# Interface mutations in an antibody Fv against a SAM domain-containing protein

The target was a sterile alpha motif (SAM) domain-containing protein from the insect group Endopterygota.

Target sequence: MVEEVVNTNNKSKNRTARPRPVYLWNVLDVQKWLRRHCSDYYQSYHEKFLYHDITGRALLRLNENILMRLGIEDKEHRMDIWREIMKLHLKTDILEIRDIERRNNMNYD

Starting antibody Fv: VH: EVQLVQSGAEVKKPGASVKVSCKASGYTFRYFAIHWVRQAPGQGLEWIGGILPRNGETFYRRKFQGRVTMTADTSTSTVYMELSSLRSEDTAVYYCARFSEDYDGSAYWGQGTLVTVSS VL: DVQVTQSPSSLSASVGDRVTITCRSSESVAFFDNDYDLSWYLHKPGKAPQLLIYEASKRASGVPDRFSGSGSGTDFTLTISSLQPEDFATYYCQQEEHGIWTFGQGTKVEIK

Structure prediction before any mutation:
């Protein structure tokens, strides 16, 4: 049923497991984020993000001007979405700091 | 409203390939992934893989890597799943599905396609 | 790869019983903060699976309130507060991680 090798691999990953960094999110990950964290705007705008193939890398580079070019014409909506994107930047920075601390703990070997 | 309609049952010999189609309607086809799930007799549900029609990106269960190919034709709103080097263990009902929790917490499934692999 | 294990594999129950099915993931895979992509399905022979619960605890459209989901981390539970005749079926939990689906092995709920 469950493969022993797969469990061993999972245990190795789980020892230092962390969420996938935003810059590695695919298009579907971005859609999931929009649905759950920009829920007031998901039905209105998720197709705009899909149309432009917005991955996590692209998401992190968006600003208000680019959001307008994506077709989000309401300024309040752009500012709200951009605020959520800035939270993703903060999350990305926190994950990077944890990585640096983990590597420092493994300075030898 | 949202419908996924699959091609009909298939009977194949070991070593052959099968290509099952899934025609979508009632939504914007390009923007939602289509997943394939099978159930062999007496077995549970087994995910095979999925495809996002917008860019053709595919995700395959490792077990099927190298034997499965999924494609999407946006002009006909149809996804295809091709499974090669068939064995008797591949006898199953194959379903296509679209998950749509974002609208109303719904999942949409095709009617299923029985594929029988026998000598 | 994430492994998902259900318990029990089968159970016998009577109409009106409270039924609890558990699902354990081999690793805690939160998407963003405490977002858990864990769903529960009901499946009857000859029919397509029916979504019951998504995001661990949200009831799908049209699903009666006797069905509830809970859990976090690696451990999740489907509860049927008062079993009805139409609820005798096989139940599956399903986890999604970055486009990859993983089903549990299923729990068959049978009439006692």
């Amino acid at each position: 049923m469950v493969e022993e090798v797969v469990n061993t691999n999972n245990k190795s990953k789980n020892r230092t497991a962390r969420p996938r960094p935003v810059y590695l999110w695919n298009v579907l990950d971005v859609q999931k984020w929009l649905r759950r964290h920009c829920s007031d705007y998901y039905q209105s705008y998720h197709e705009k993000f899909l149309y432009h193939d917005i991955t996590g890398r692209a998401l992190l580079r968006l600003n208000e001007n680019i959001l307008m070019r994506l077709g989000i014409e309401d300024k309040e909506h752009r500012m709200d979405i951009w605020r959520e994107i800035m939270k993703l930047h903060l999350k990305t920075d926190i994950l990077e700091i944890r990585d640096i601390e983990r590597r420092n703990n493994m300075n030898y070997d | 409203e949202v419908q996924l309609v699959q091609s009909g049952a298939e009977v194949k010999k070991p070593g052959a390939s099968v290509k099952v189609s899934c025609k979508a309607s009632g939504y914007t086809f390009r923007y939602f992934a289509i997943h394939w799930v099978r159930q062999a007799p007496g077995q549970g549900l087994e995910w095979i893989g999925g495809i996002l029609p917008r860019n053709g990106e595919t995700f395959y269960r490792r077990k099927f890597q190298g034997r499965v190919t999924m494609t999407a034709d946006t002009s006909t709103s149809t996804v295809y799943m091709e499974l090669s080097s068939l064995r008797s263990e591949d006898t199953a009902v194959y379903y296509c599905a679209r998950f749509s929790e974002d609208y109303d917490g719904s999942a949409y499934w095709g009617q299923g396609t029985l594929v029988t692999v026998s000598s | 790869d994430v492994q998902v294990t259900q318990s029990p594999s089968s159970l016998s129950a009577s109409v009106g019983d409270r039924v609890t099915i558990t699902c354990r993931s081999s690793e805690s895979v939160a998407f963003f903060d405490n977002d858990y992509d864990l769903s529960w399905y009901l499946h009857k022979p000859g029919k397509a699976p029916q979504l019951l619960i998504y995001e661990a605890s949200k009831r799908a459209s049209g699903v009666p309130d006797r069905f509830s989901g809970s859990g976090s981390g690696t451990d999740f539970t489907l509860t049927i507060s008062s079993l009805q005749p139409e609820d005798f079926a096989t139940y599956y939990c399903q986890q999604e991680e970055h486009g990859i689906w993983t089903f549990g092995q299923g729990t068959k709920v049978e009439i006692k």

The site comprised a helical stretch from Val27 to His37, including the basic Lys32, Arg35 and Arg36, and the loop residues Arg20, Trp25 and Asn26. It extended to a patch from His46 to Asp53 and to Leu88 and Lys91.

Antibody residues carry the prefix H: (heavy chain) or L: (light chain), target residues carry none, and numbering is sequential along each chain. All structures and binding changes were computed predictions, not measurements. Each trial was built on, and compared with, the best design so far, termed the current lead.

## Light-chain contacts around Trp25 and Lys32

In trial 1, L:F31V with L:E96I was expected to weaken binding greatly. L:Phe31 in CDR-L1 had rested against Trp25, Asp29, Lys32 and Trp33, while L:Glu96 in CDR-L3 had formed a salt bridge with Lys32. The variant could not be placed reliably, so its contacts were unknown. Lys32 plausibly lost both aromatic cover and a countercharge, but the two effects could not be separated. The starting design remained the current lead.

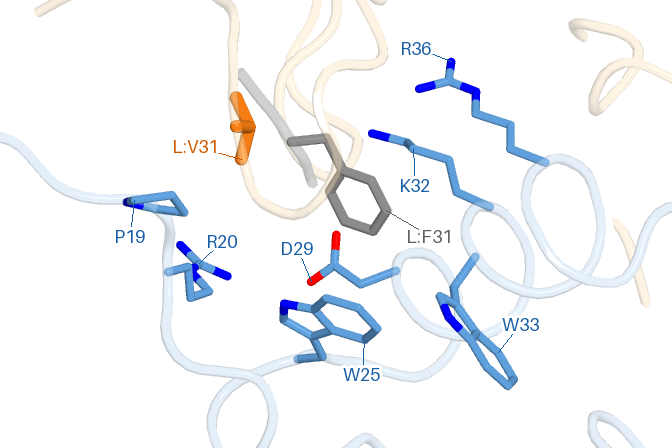
L:F31V near Trp25, Asp29, Lys32 and Trp33, with the variant overlaid on the earlier pose (old side chain gray, new orange, target residues blue). Dashes in these pictures mark polar contacts in a single prediction; a bond that most other predictions lack is treated as absent in the text.

Under L:F32Y in trial 2, the interface was predicted to become neither stronger nor weaker. Tyrosine kept the phenylalanine's contacts with Trp25, His37, Leu88 and Lys91, but not Trp33. Elsewhere, H:Leu52 lost contact with Val27 and H:Glu101 lost its salt bridge to Arg36, apparently at little cost. Like other neutral mutations, it was not carried forward.

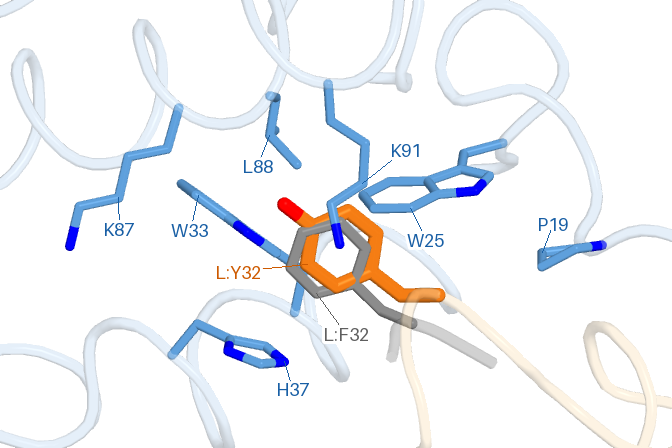
L:F32Y among Trp25, Trp33, His37, Leu88 and Lys91.

## The rim of the site and CDR-H3

Following H:E57Q in trial 3, the antibody was predicted to bind about as tightly as the current lead. Glutamate and glutamine both only grazed Asn26, suggesting that the charge at this CDR-H2 position contributed little.

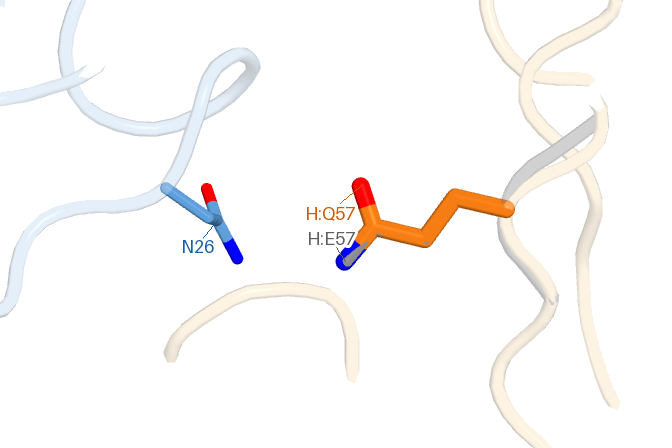
H:E57Q beside Asn26, with the earlier binder overlaid on the new pose.

In trial 4, H:E101L was expected to leave binding essentially unchanged. The CDR-H3 glutamate had formed salt bridges with Arg35 and Arg36, whereas leucine scarcely reached Arg35. Those bridges may have been dispensable because light-chain carboxylates also engaged Arg36.

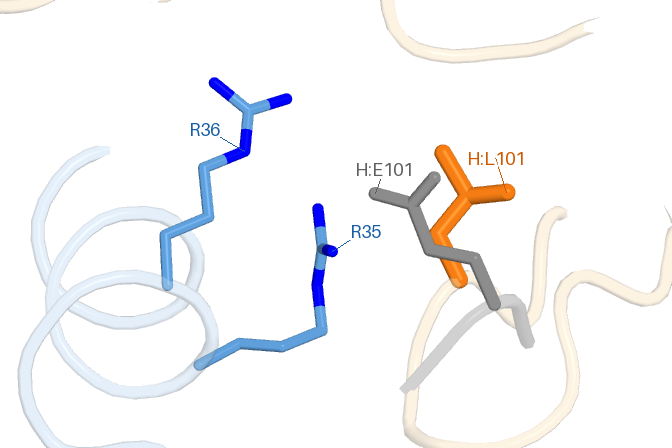
H:E101L beside Arg35 and Arg36.

Under L:E27D in trial 5, the modelled interface stayed about as strong. Glutamate had brushed Lys13, and the shorter aspartate brushed Ala17 instead. The charge was conserved, and neither side chain made substantial contact.

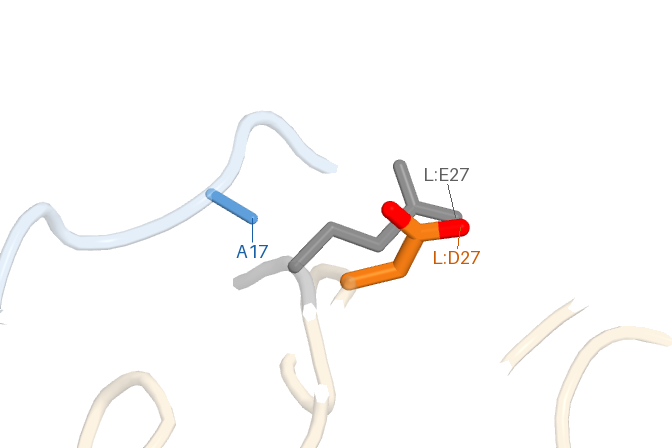
L:E27D near Ala17, with the earlier binder overlaid on the new pose.

Following H:Y103R in trial 6, predicted binding was about as tight as before. Tyrosine had lain against Gln43, while arginine lay against Ser39. One modest contact seemed to substitute for another, despite the added charge.

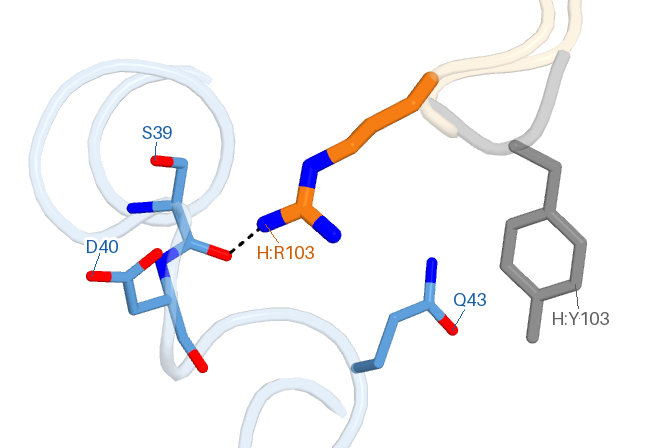
H:Y103R near Ser39, Asp40 and Gln43, with the earlier binder overlaid on the new pose.

## CDR-H2 at Leu50 and Asp53

In trial 7, H:R54H was expected to improve binding. Arginine had hydrogen-bonded to the backbone of Leu50 and Tyr51, contacted Tyr51 and formed a salt bridge with Asp53. Histidine kept the Leu50 backbone bond, packed against Leu50 and Tyr51, and hydrogen-bonded to Asp53. New hydrogen bonds also joined H:Tyr31 to Glu47 and H:Asn55 to Asp53. The shorter side chain may have let the neighbouring loops settle against the target. This variant became the current lead.

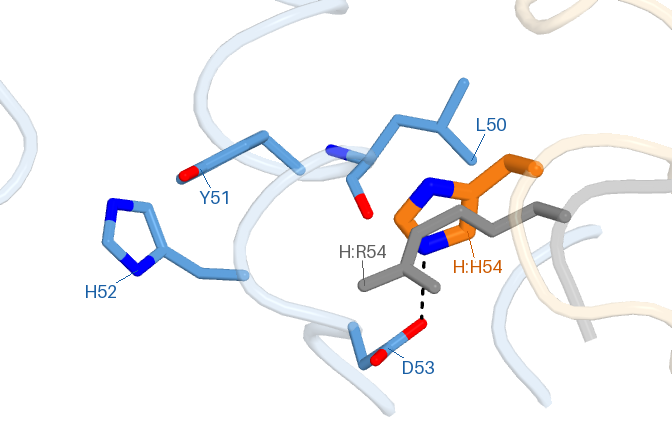
H:R54H beside Leu50, Tyr51 and Asp53.

## Polar contacts of the light chain

Under L:H98F in trial 8, the interface was predicted to become weaker. The CDR-L3 histidine had hydrogen-bonded to Arg20 and Asp29. Phenylalanine pressed against both and against Trp25, but its ring could form neither bond, and the antibody shifted on the target. Nonpolar contact appeared to be a poor substitute beside these charged residues, and the mutation was dropped.

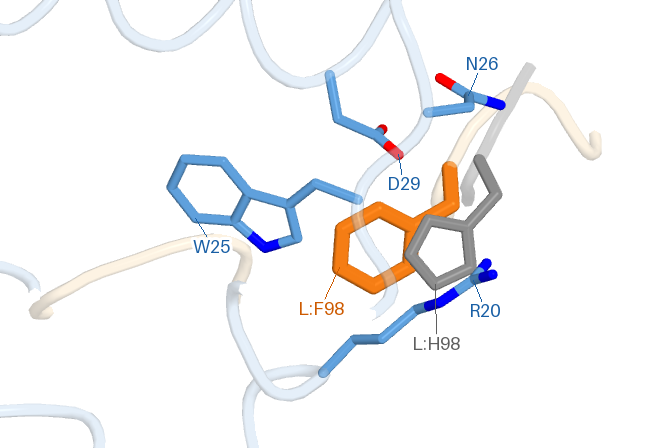
L:H98F among Arg20, Trp25, Asn26 and Asp29.

Following L:D37F in trial 9, the antibody was predicted to bind less tightly. Aspartate had formed salt bridges with Lys32 and Arg36, whereas phenylalanine retained only packing against Lys32. The pose moved, bringing L:Lys58 near the like-charged Arg36. L:Glu96 gained packing against Lys32, but L:Glu55 lost its packing against Arg36, as did H:His54 against Tyr51. Poorer charge pairing was the likely cause, and L:Asp37 was kept.

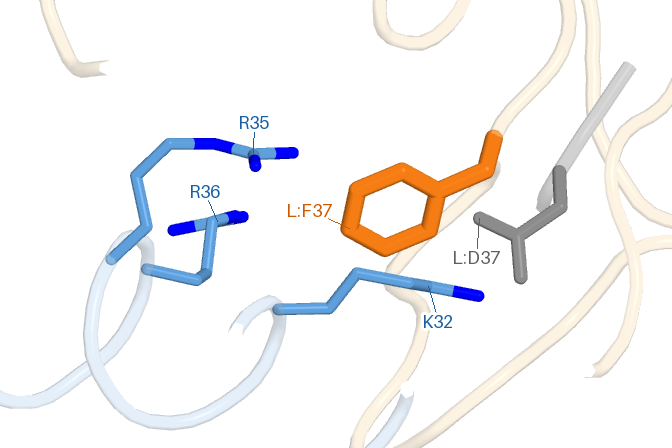
L:D37F beside Lys32, Arg35 and Arg36.

## Heavy-chain contacts from Tyr42 to Asp53

In trial 10, H:H54V was expected to leave binding much as it was. Valine only skimmed Leu50, giving up histidine's hydrogen bonds and its contact with Tyr51. H:Tyr31 also lost its His46 contact and its bond to Glu47. This tolerance suggested that the gain in trial 7 owed more to removing the long arginine than to histidine's particular bonds. The current lead kept H:His54.

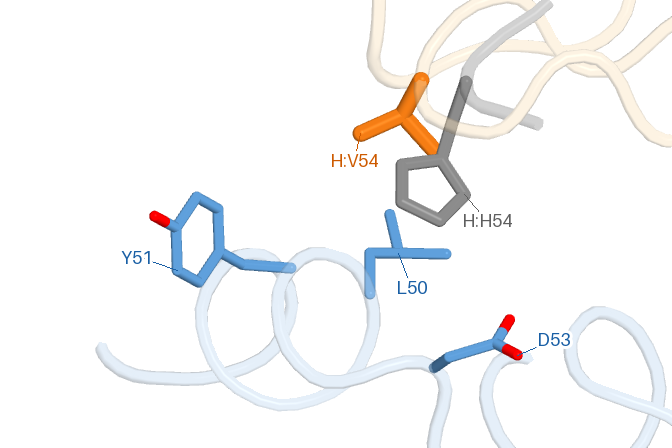
H:H54V beside Leu50, Tyr51 and Asp53.

Under H:Y31F in trial 11, the computed interface was neither stronger nor weaker. Phenylalanine preserved this CDR-H1 residue's packing against His46, Glu47 and Leu50 but lacked the hydrogen bond to Glu47. The hydroxyl seemed to add little, perhaps because water could replace it.

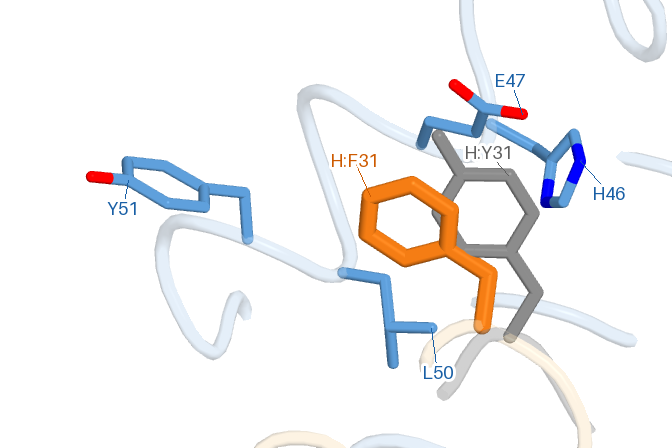
H:Y31F against His46, Glu47 and Leu50.

Following H:Y103T and L:E27F in trial 12, the antibody was predicted to bind about as well as the current lead. H:Tyr103 had by then lain against Tyr42, Gln43 and His46, hydrogen-bonding to His46, whereas threonine made no lasting contact. L:Glu27 had grazed Arg15 and Ala17, and phenylalanine grazed Asn14. The contacts did not explain why losing the tyrosine cost so little.

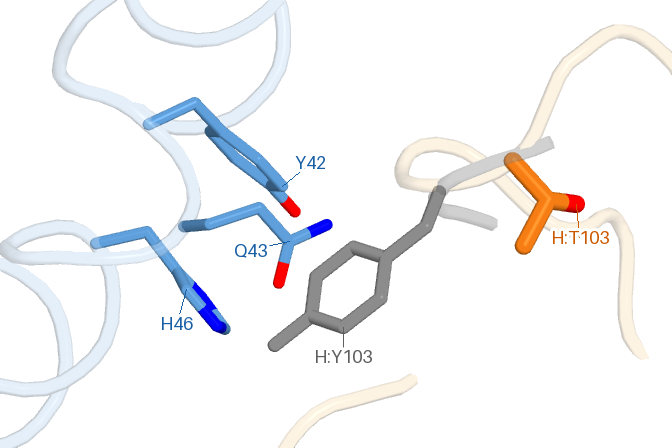
H:Y103T near Tyr42, Gln43 and His46.

## CDR-L1, CDR-L3 and peripheral heavy-chain positions

In trial 13, H:R30T with L:D35E was expected to improve binding. Arginine and threonine both made only marginal contact with Leu50. L:Glu35 kept the aspartate's salt bridge to Arg36 and hydrogen bond to His37, although it no longer packed against Arg36. A longer acid might have offered better geometry, or removing a positive charge might have suited this basic site. The contacts did not settle the matter, and neither mutation was tested alone. Both entered the current lead.

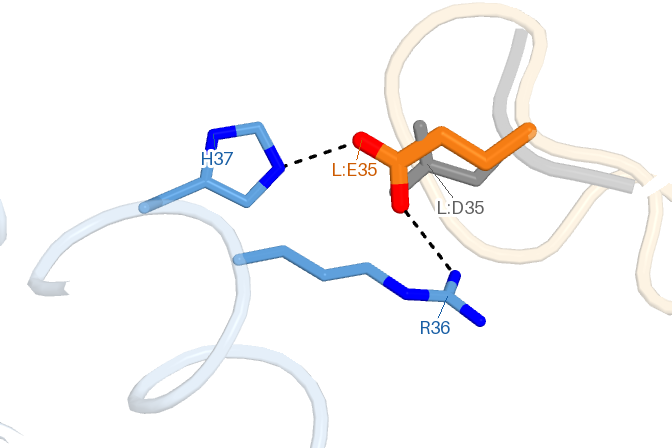
L:D35E beside Arg36 and His37.

Under L:N34D in trial 14, the predicted strength of the interface hardly changed. Neither asparagine nor aspartate held a consistent target contact, so the added negative charge apparently found no partner.

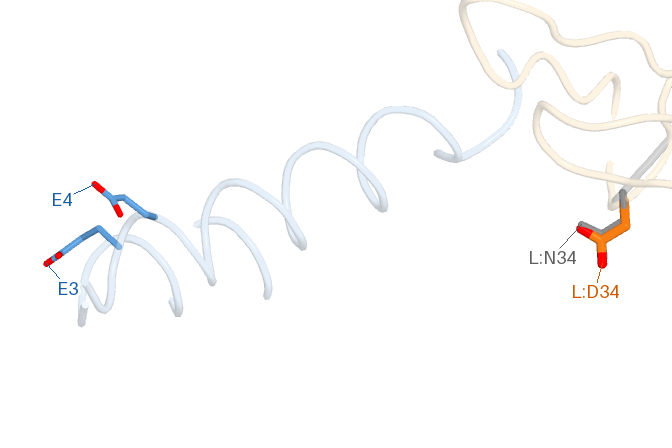
L:N34D shown with target residues Glu3 and Glu4.

Following H:D102K and L:H98Y in trial 15, the antibody was predicted to bind less tightly. H:Asp102 had lightly touched Arg35, and lysine made no stable contact. L:Tyr98 lay against Arg20, Trp25 and Asp29 but lost histidine's hydrogen bonds to Arg20 and Asp29 and the backbone bond to Asn26. L:Ser28 gained contact with Thr16. The resemblance to L:H98F pointed to the tyrosine, although the charge reversal near Arg35 could also have contributed. Neither mutation was retained.

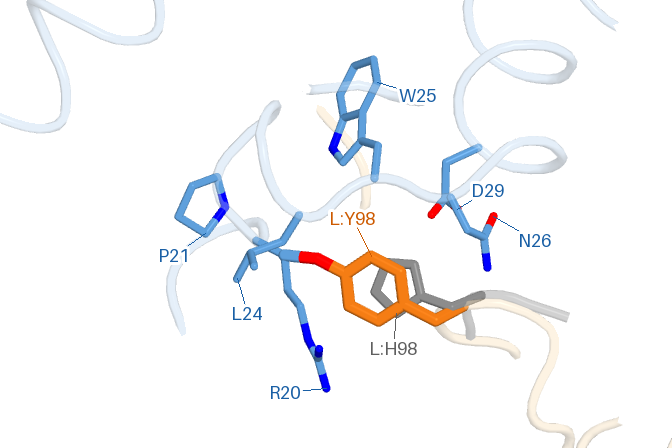
L:H98Y among Arg20, Trp25, Asn26 and Asp29.

In trial 16, L:F32S was expected to have little effect on binding. Phenylalanine's packing against Trp25, His37, Leu88 and Lys91 gave way to a hydrogen bond from serine to Lys91. Together with L:F32Y, this suggested a tolerant position despite the ring's broad contacts.

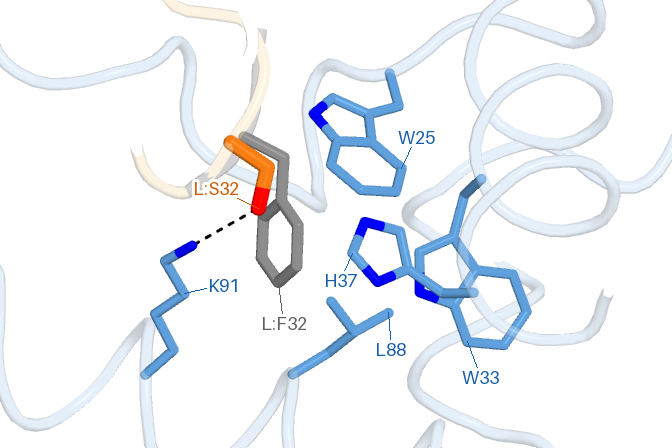
L:F32S among Trp25, His37, Leu88 and Lys91.

Under L:D33W in trial 17, the modelled interface remained about as strong. Tryptophan replaced the salt bridge to Lys91 with packing along Lys91, Ile94, Leu95 and Arg98, and H:Leu52 gained contact with Val27. The larger contact surface may have roughly offset the lost ion pair.

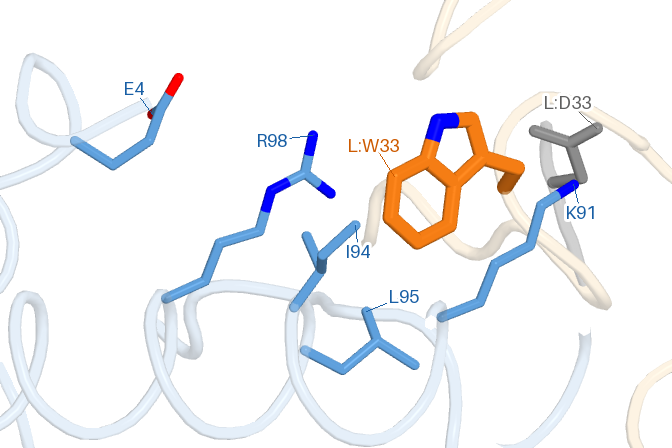
L:D33W beside Lys91, Ile94, Leu95 and Arg98.

Following L:H98S in trial 18, the antibody was predicted to bind more tightly. Serine shed histidine's packing against Arg20 and Asp29 but kept the hydrogen bonds to both, as well as the backbone bond to Asn26. H:Ala33 gained contact with Leu28, H:Leu52 with Val27, and L:Glu97 with Arg20. A smaller polar residue probably allowed a closer fit while satisfying the same partners. The mutation was carried forward.

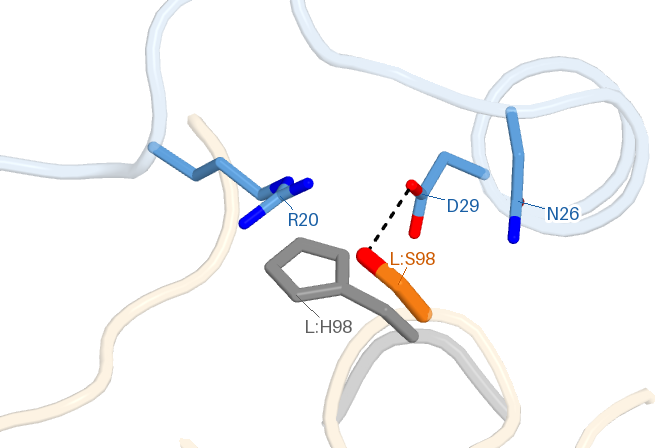
L:H98S beside Arg20, Asn26 and Asp29.

## The whole interface

The best design overall combined H:R30T, H:R54H, L:D35E and L:H98S. It was predicted to bind far better than the starting antibody, and its interface was modelled with confidence.

Final sequences: VH: EVQLVQSGAEVKKPGASVKVSCKASGYTFTYFAIHWVRQAPGQGLEWIGGILPHNGETFYRRKFQGRVTMTADTSTSTVYMELSSLRSEDTAVYYCARFSEDYDGSAYWGQGTLVTVSS VL: DVQVTQSPSSLSASVGDRVTITCRSSESVAFFDNEYDLSWYLHKPGKAPQLLIYEASKRASGVPDRFSGSGSGTDFTLTISSLQPEDFATYYCQQEESGIWTFGQGTKVEIK

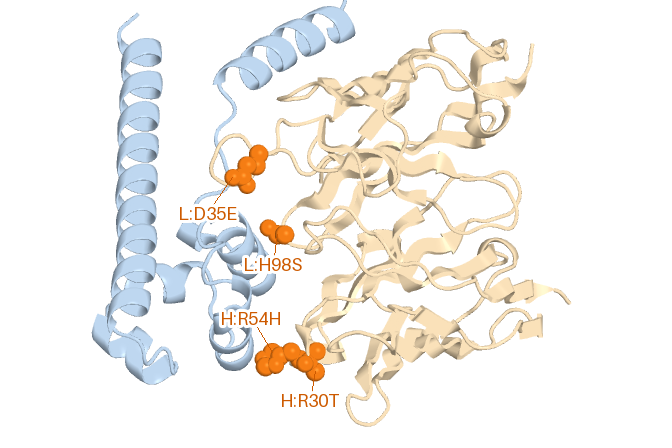
The final complex, with the target pale blue, the binder pale orange and side chains that differ from the start as orange spheres.

The predictions favored a binder that met the target's basic helix with light-chain acids: L:Asp37 at Lys32 and Arg36, supported by L:Glu35, L:Glu55 and L:Glu96. They also favored keeping the aromatic L:Phe31 against Trp25, Lys32 and Trp33, although its importance was tested only jointly with L:Glu96. Beside Arg20 and Asp29, the preferred side chain was small and able to hydrogen-bond, as in L:Ser98.

On the heavy chain, the nonpolar H:Ala33, H:Leu52 and H:Phe59 covered Leu28 but were never varied. Near Leu50 and Asp53, the predictions favored a residue shorter than arginine, with H:His54 and H:Val54 performing alike. H:Thr30 was favored as a pair with L:Glu35, while L:Phe32, L:Asp33, H:Glu101 and H:Tyr103 tolerated quite different chemistry.

The changes to avoid, by these predictions, were exchanging L:Asp37 for a nonpolar ring, replacing L:Phe31 and L:Glu96 together with aliphatic residues, and placing a bulky aromatic at light-chain position 98 at the expense of its hydrogen bonds.